Mutating a nanobody against a YCII-related domain-containing protein

The site on this target, a YCII-related domain-containing protein from Gammaproteobacteria, poses a problem of mixed chemistry. Its largely helical surface sets alanine, leucine and phenylalanine beside glutamate, aspartate and arginine. A binder has to cover nonpolar groups without stripping water from charges that it cannot partner.

The target sequence: MKTCYLVMVTRTPAFRDEVGAEHVRFLDEVRARGQLLLTGGFTDKTGGAYVLQDIADLAAAQALVDTDPLLVHGSATARIHEWSTR

The starting nanobody, 115 residues long: QLQLVESGGGLVQAGGSMRLSCAASRNVEIYAAGWHRQAPGKQRELVAKIYNELTSYADSVKGRFTISRDNTKNTVYLQMNSLKVEDTAVYYCAALIGPRLRLYWGQGTQVTVSS

Structure prediction before any mutation:
């Protein structure tokens, strides 16, 4: 069993495309560290999700997600779920 | 082994200023950092956080507190101005450190604001 962090992202009315571009760069950095398992946008454009791996615990996952440009600039909100994968 | 060490706390009169420091015990890359506080009988709350040049503050401290960092010293600071009795708390620093981005906490430093 492997512990991962499912990050559910919901756009706010203040969403801006340029912040979305910053978010992609943020995810590229997470991927470069080997900590991004999967990412994608919802086809209805209401938001997306990404899955973090190799993060020590939920508190660390939350601290990392808090640095996501989408959250920093108010373009989205997020919920994090710690889950055991099979 | 890796420790975050807070310093700078103590007793100060209302309206005064105080600067807290938080230093890593080894030369490490601090990815993101923040200051939290816990007053007696209350839950620990985030006060300020910093990531690169981006800063964020709790509403109760905006305009009075400033978080900053010195990458050459692996140190994070909290400048606290116009202190109020309500700011009395134990202040903790926290930082995401290392390739696995683990969250480390300091042991806390007491700040007491007297009227």
């Amino acid at each position: 069993m492997k512990t991962c962090y499912l990050v559910m992202v919901t756009r706010t009315p203040a969403f801006r495309d340029e912040v979305g571009a910053e978010h992609v760069r943020f995810l590229d950095e997470v991927r470069a560290r080997g900590q991004l398992l999967l990412t994608g946008g919802f086809t209805d454009k209401t938001g997306g999700a990404y899955v973090l791996q190799d993060i020590a615990d939920l508190a660390a996952a939350q601290a990392l997600v808090d640095t996501d440009p989408l959250l920093v600039h108010g373009s989205a909100t997020a919920r994090i779920h710690e889950w055991s994968t099979r | 082994q890796l420790q975050l060490v807070e310093s700078g706390g103590g007793l100060v009169q209302a309206g005064g200023s105080m600067r807290l420091s938080c230093a890593a015990s080894r030369n490490v890359e601090i990815y993101a950092a923040g200051w939290h506080r816990q007053a007696p009988g209350k839950q620990r709350e985030l006060v300020a956080k910093i990531y690169n040049e981006l800063t964020s503050y709790a509403d109760s401290v905006k305009g009075r507190f400033t978080i900053s960092r010195d990458n050459t010293k692996n140190t994070v600071y909290l400048q606290m101005n116009s202190l109020k009795v309500e700011d009395t708390a134990v202040y903790y620093c926290a930082a995401l450190i290392g390739p696995r981005l683990r969250l480390y906490w300091g042991q806390g430093t007491q700040v007491t604001v007297s009227s």

Every structure here is computed, and every binding outcome is inferred from those structures rather than measured. Each variant is made from, and compared with, the best design so far, called the parent. Numbering is sequential along each chain and follows no antibody scheme. Mutations are always in the binder, whose binding loops are CDR1, CDR2 and CDR3.

1. S56->A and P99->Q come together. S56 in CDR2 has no steady contact, and P99 in CDR3 only grazes target R33. The sequence containing both is predicted to bind far more tightly and becomes the parent. Binder A56 brushes target V72, while Q99 hydrogen-bonds through its backbone to target R33 and Q35, and also bonds to the R33 backbone. Binder Y51 gains target F26 and E29, and binder K49 trades its salt bridge with target D66 for a bond to that residue's backbone. Replacing proline frees a backbone NH, which may help, but neither mutation is tested alone.

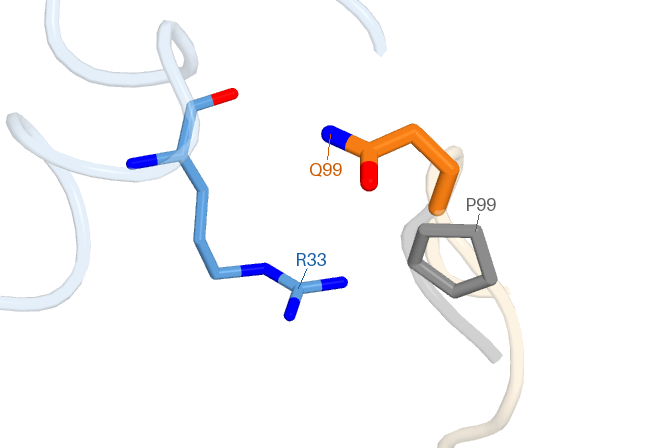
P99->Q beside target R33, with the old side chain in gray, the new one in orange and the target in blue. Throughout, dashed lines are the polar contacts of just the one model drawn; some don't hold up in repeat predictions, and the text doesn't count them.

2. Y31->I replaces a CDR1 tyrosine that rests against target R33 and L64. Relative to the parent, it is predicted to be detrimental to binding. I31 keeps only R33, and binder L54 loses target V72 and H73. A short, branched side chain probably cannot span the distance that a ring covers.

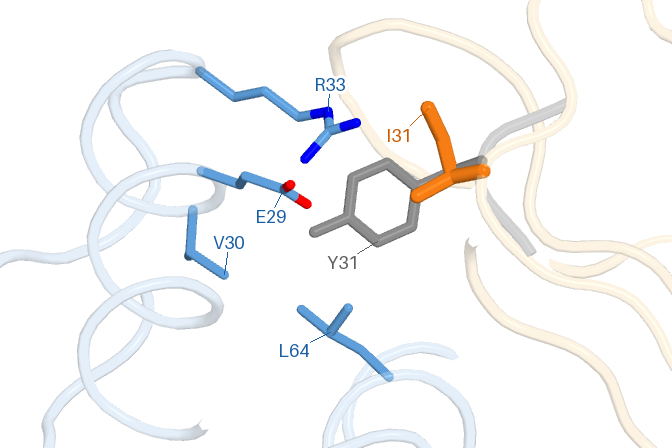
Y31->I with target E29, V30, R33 and L64.

3. Y51->S removes a CDR2 ring that touches target F26 and T67 and hydrogen-bonds to target E29. In a word, the prediction is neutral, and the parent stays. S51 retains only T67, which suggests that the ring and its hydrogen bond are dispensable in this parent.

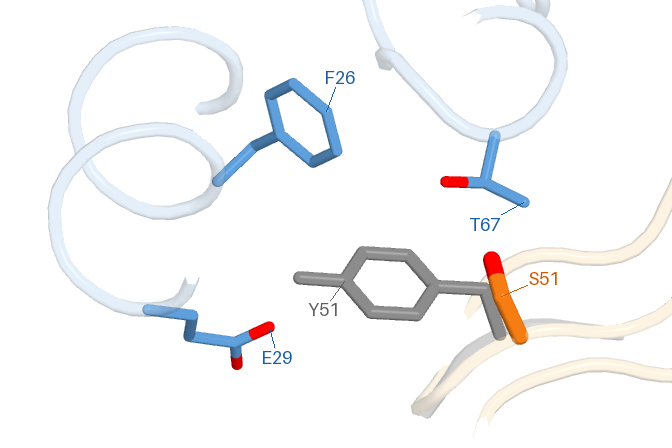
Y51->S with target F26, E29 and T67.

4. Y31->F takes just the hydroxyl from the tyrosine lying against target R33 and L64. With it in place, the target is predicted to be engaged better, and this variant becomes the parent. F31 keeps both contacts and adds target F26, although CDR3 gives up hydrogen bonds to the backbone of target R33 and A56. Without its polar tip, the ring probably settles more easily among nonpolar neighbors.

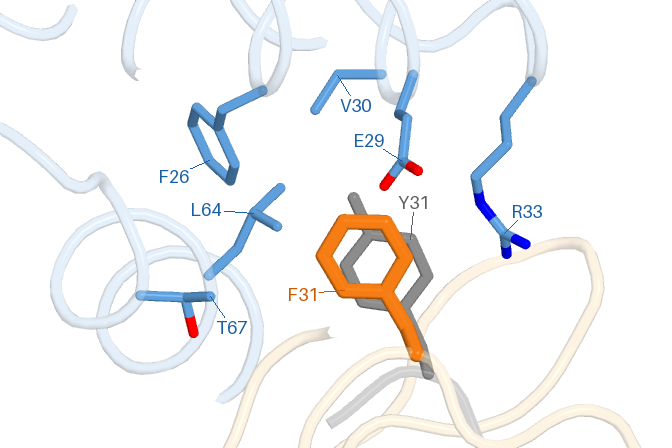
Y31->F among target F26, V30, R33 and L64.

5. L54->D puts a charge where a CDR2 leucine covers target P69, V72 and H73. The computed verdict is probably a worse binder. D54 leaves that patch and sits near target E22. Lost nonpolar contact and repulsion between the two carboxylates are both plausible costs.

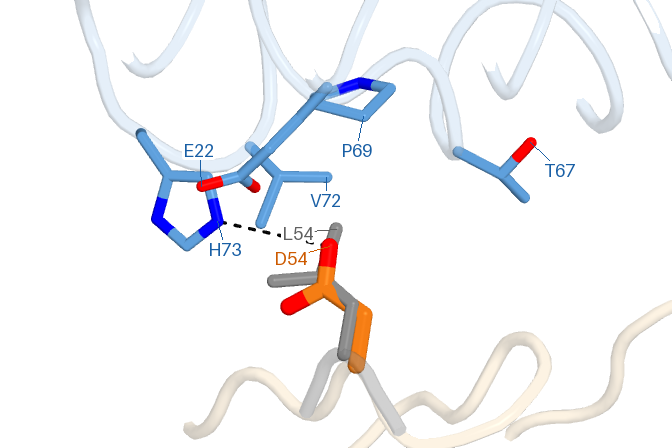
L54->D with target E22, P69, V72 and H73.

6. Y51->N replaces the tyrosine that now lies against target F26, E29 and T67 and hydrogen-bonds to E29. The predicted binding outcome, compared with the parent, is a loss. N51 hydrogen-bonds to T67 instead, and binder F31 loses target F26. Since serine was tolerated, ring loss alone is an incomplete explanation: the amide may fit poorly, or the ring may matter more once F31 is present.

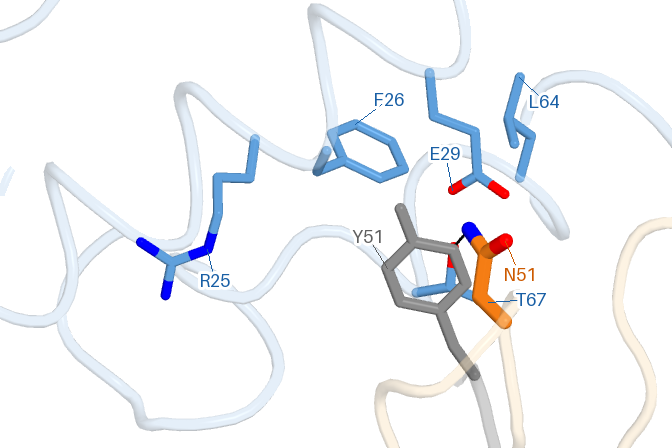
Y51->N with target F26, E29 and T67.

7. N52->I and G98->Y alter CDR2 and CDR3. N52 hydrogen-bonds to target E29, and the G98 backbone bonds to target R33. The sequence containing both is predicted to bind far more loosely. No reliable pose emerges, so there are no new contacts to read. Isoleucine cannot make the side-chain hydrogen bond, and tyrosine may crowd a turn suited to glycine; either could be responsible.

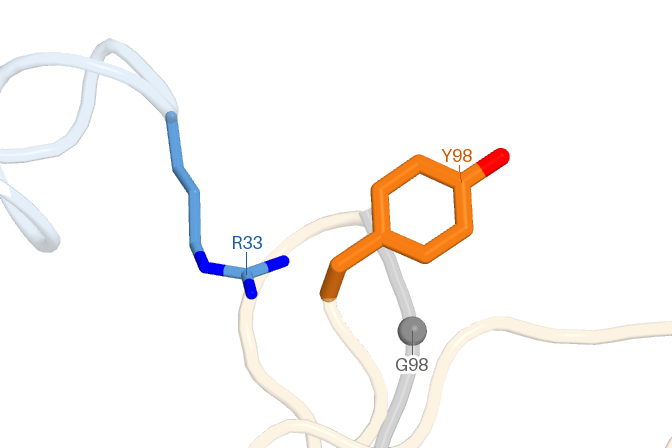
G98->Y beside target R33.

8. N52->P is paired with L101->F. N52 bonds to target E29, while L101 in CDR3 nestles among target R33, Q35, I55 and L64 and pairs its backbone with that of target A56. Together they are expected to be highly detrimental to binding. The model cannot place this nanobody with any certainty. Proline might distort CDR2, or phenylalanine might overfill the leucine's space.

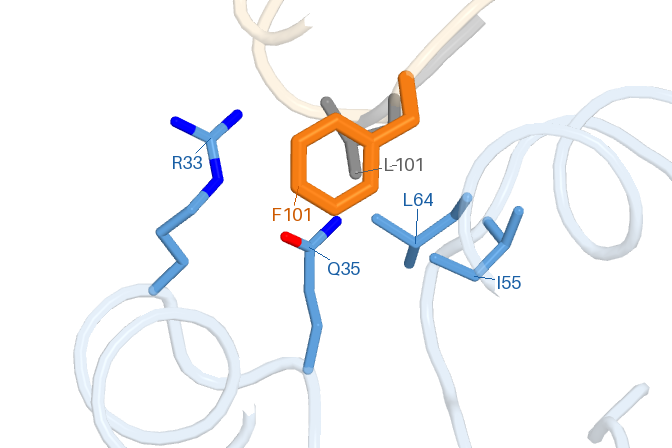
L101->F with target R33, Q35, I55 and L64.

9. F31->Y restores the hydroxyl on the ring touching target F26, R33 and L64, and L103->F enlarges a CDR3 leucine lying over target A59, A60 and A63. Summed up briefly, the prediction is much worse. F103 keeps the same alanines, but Y31 has no stable contact, and binder N52 loses its bond to target E29. Variant 4 suggests that the hydroxyl contributes, while the share of F103 is unknown.

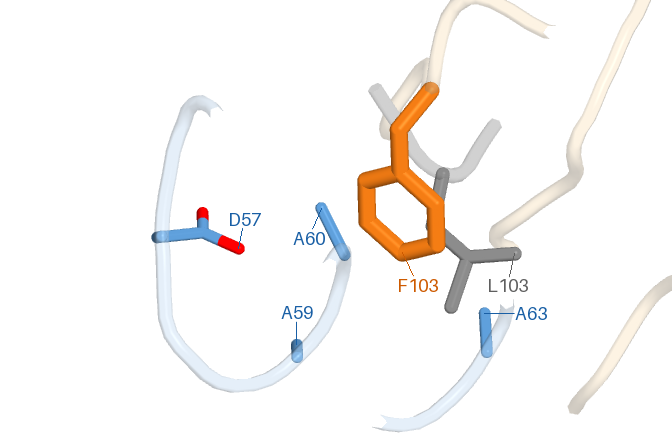
L103->F with target A59, A60 and A63.

10. K49->N and R100->A each remove a positive charge. K49 in CDR2 bonds to the backbone of target D66, and R100 in CDR3 lies along target D54, I55 and A56. With both in place, the target is predicted to be engaged worse than by the parent. N49 preserves the D66 bond, whereas A100 exchanges the loop contacts for a backbone bond to target Q35. Binder L101 and R102 also lose their links to target A56. A looser hold on this loop may be the cost, though N49 cannot be cleared.

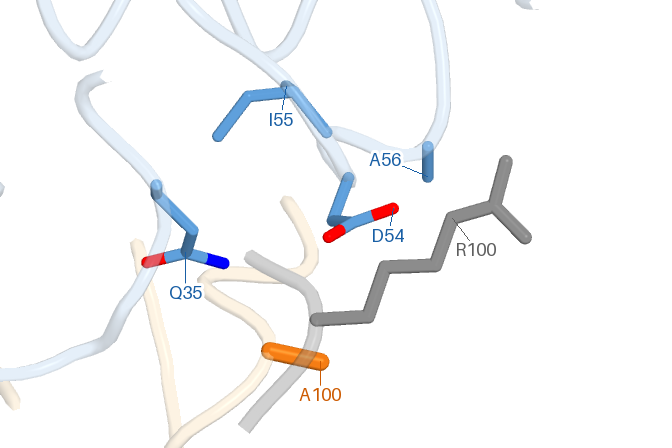
R100->A with target Q35, D54, I55 and A56.

11. L101->V and R102->F change adjacent CDR3 residues. L101 contacts target R33, Q35, I55 and L64, and R102 leans on target A56. The computed verdict is probably a much worse binder. F102 still meets target A56 and V101 makes backbone bonds to that loop, but valine no longer reaches R33 or L64. Binder F31 also loses target F26 and L64. The shorter side chain may leave a gap, although the pair hides each mutation's share.

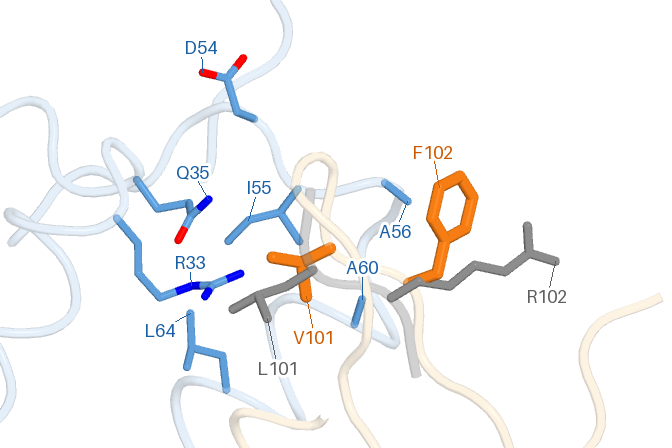
L101->V and R102->F with target R33, Q35, I55, A56 and L64.

12. Y51->L comes with R102->M. Y51 touches target F26, E29 and T67, and R102 touches target A56. The predicted outcome against the parent is a large loss. L51 keeps F26 and E29 but lacks T67 and the hydrogen bond to E29, while M102 stays on target A56. Binder F31 loses target F26, and binder R100 shifts its hold on the target loop. These modest changes do not readily explain so large an effect.

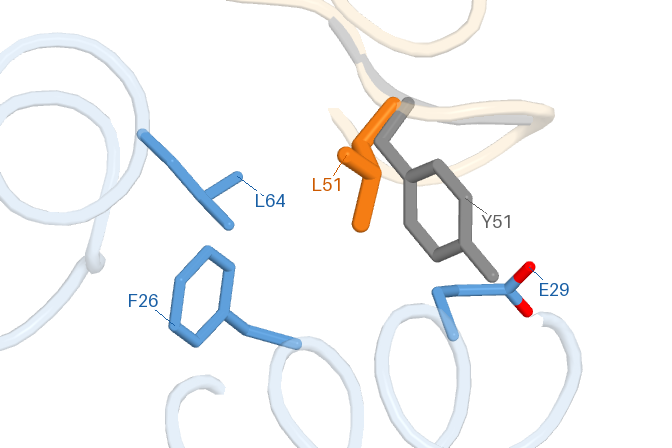
Y51->L with target F26, E29 and L64, the old binder laid onto the new pose.

13. N52->H exchanges the amide bonded to target E29 for an imidazole ring. The sequence containing it is predicted to bind about as tightly as the parent, which is retained. H52 keeps the hydrogen bond, so either donor seems to serve. Binder R100 gains a salt bridge with target D54, with no evident net benefit.

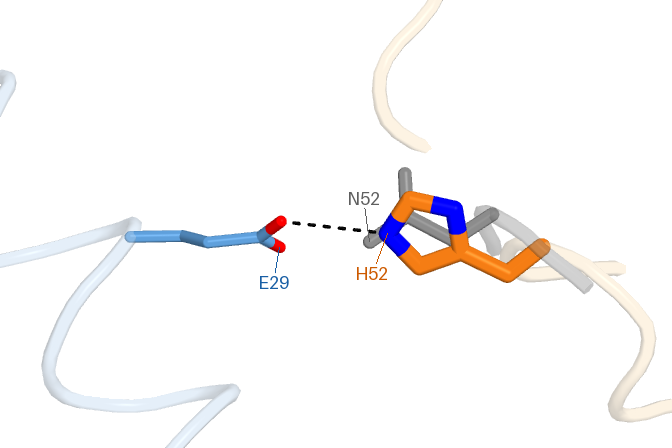
N52->H beside target E29.

14. F31->L puts an aliphatic side chain in place of the ring that spans target F26, R33 and L64. Relative to the parent, it is expected to be detrimental to binding. L31 holds only R33, as isoleucine did, and binder G98 and L101 lose their contacts with that arginine. Hydrophobicity alone appears insufficient without the reach of a flat ring.

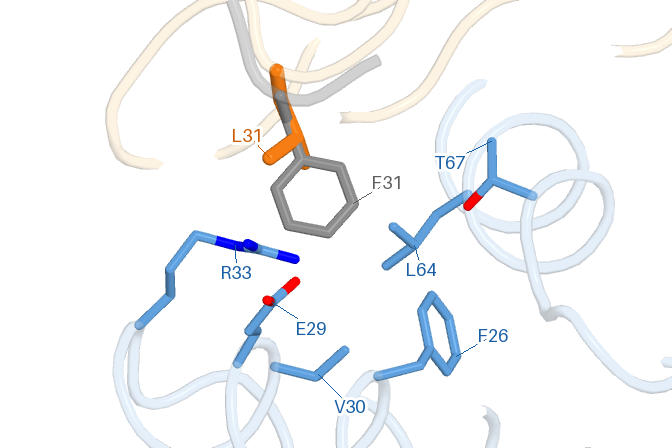
F31->L among target F26, V30, R33 and L64.

15. L96->E and Q99->T both fall in CDR3. L96 covers target A60, A63 and L64, and the Q99 backbone bonds to target R33 and Q35. In short, the prediction is far worse. E96 loses A60 but bonds to the L64 backbone, and T99 keeps only Q35. Burying a carboxylate on a nonpolar surface probably costs more than the new bond repays, though T99 may also contribute.

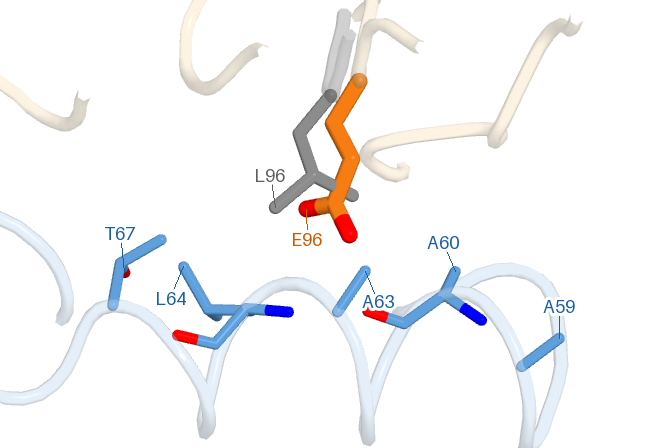
L96->E with target A60, A63 and L64.

16. L96->Y places a larger, aromatic residue where leucine meets target A60, A63 and L64. With it in place, the target is predicted to be engaged far worse than by the parent. No dependable bound arrangement is found. The space against this helix may simply be too tight for tyrosine.

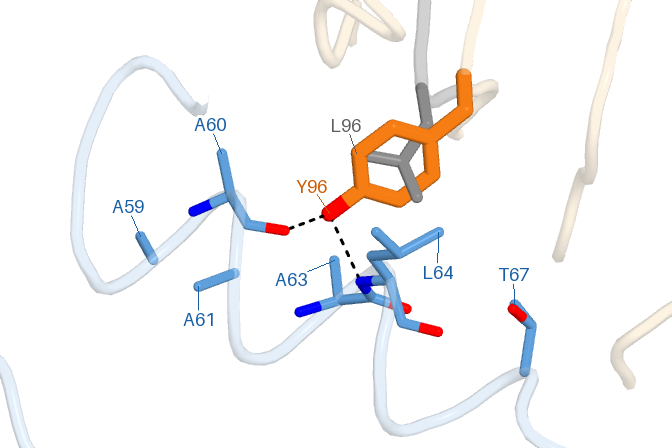
L96->Y with target A60, A63, L64 and T67.

17. L54->F enlarges the leucine on target P69, V72 and H73 while keeping it nonpolar. The computed verdict is probably a worse binder. F54 leaves the patch and lies against target E22. Since an uncharged residue is displaced much as aspartate was, shape probably matters here as well as charge.

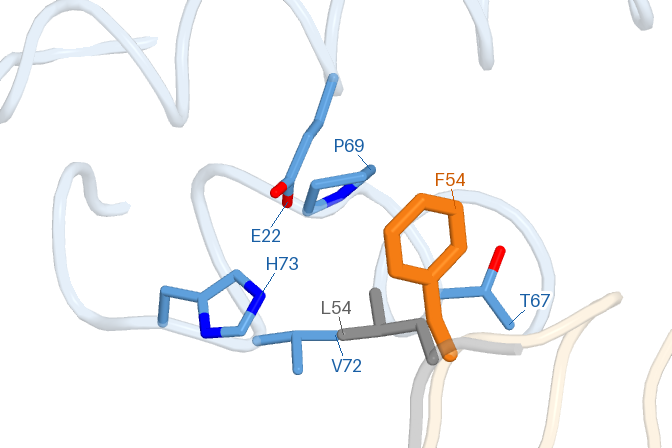
L54->F with target E22, P69, V72 and H73.

18. L54->I swaps the same leucine, on target P69, V72 and H73, for its isomer. The predicted binding outcome, with the parent as the comparison, is a loss. I54 touches only P69. Branching closer to the backbone probably keeps the side chain from covering the whole patch.

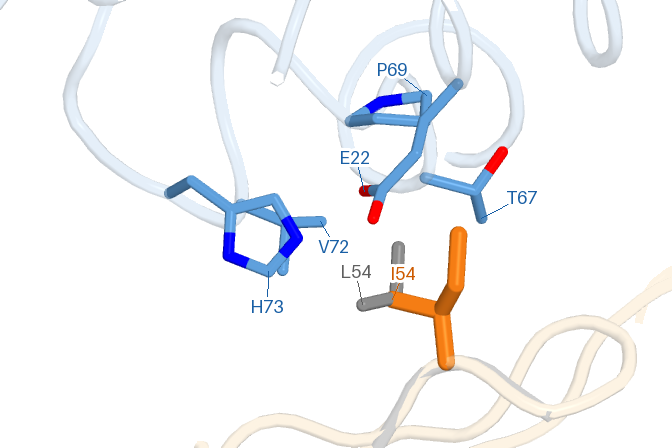
L54->I with target P69, V72 and H73.

The best design is variant 4, which carries Y31->F, S56->A and P99->Q. It is predicted to bind far better than the starting nanobody, with a well-defined modelled interface.

Its sequence: QLQLVESGGGLVQAGGSMRLSCAASRNVEIFAAGWHRQAPGKQRELVAKIYNELTAYADSVKGRFTISRDNTKNTVYLQMNSLKVEDTAVYYCAALIGQRLRLYWGQGTQVTVSS

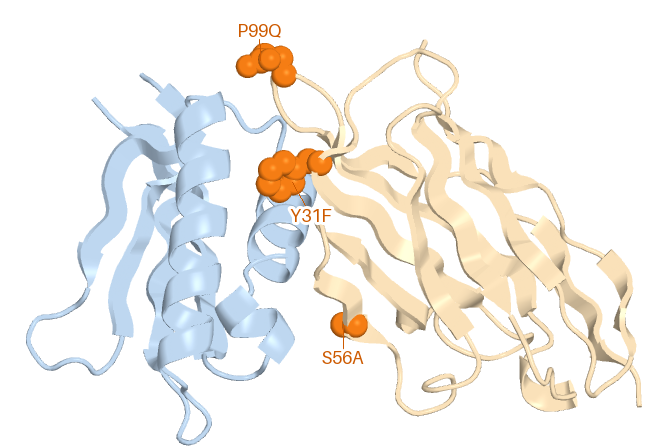
The whole final complex, with the target in pale blue, the binder in pale orange and the side chains that differ from the start as orange spheres.

For this target, the predictions favor closely fitted nonpolar side chains bordered by hydrogen bonds. The clearest preferences, each supported by single mutations, are phenylalanine at binder position 31 against target F26, R33 and L64, leucine at 54 over target P69, V72 and H73, and leucine at 96 against target A60, A63 and L64.

Paired mutations give less certain support to the rest of CDR3. There the favored binder has G98 and Q99 offering backbone bonds around target R33 and Q35, R100 and R102 lying along the target loop from D54 to A56, L101 reaching between target I55 and L64, and L103 covering the helical alanines. Binder A56 arrives with Q99, so its own value is unknown. CDR2 has some latitude: position 52 accepts asparagine or histidine as a donor to target E29, and position 51 tolerates serine in an earlier parent, though asparagine fares worse than tyrosine in the later one.

The predictions disfavor an aliphatic residue or a ring hydroxyl at binder position 31, a negative charge or altered shape at 54, and a bulky ring, or possibly a charge, at 96. Even a swap between similar hydrophobic residues can weaken predicted binding when the new side chain no longer covers the same surface.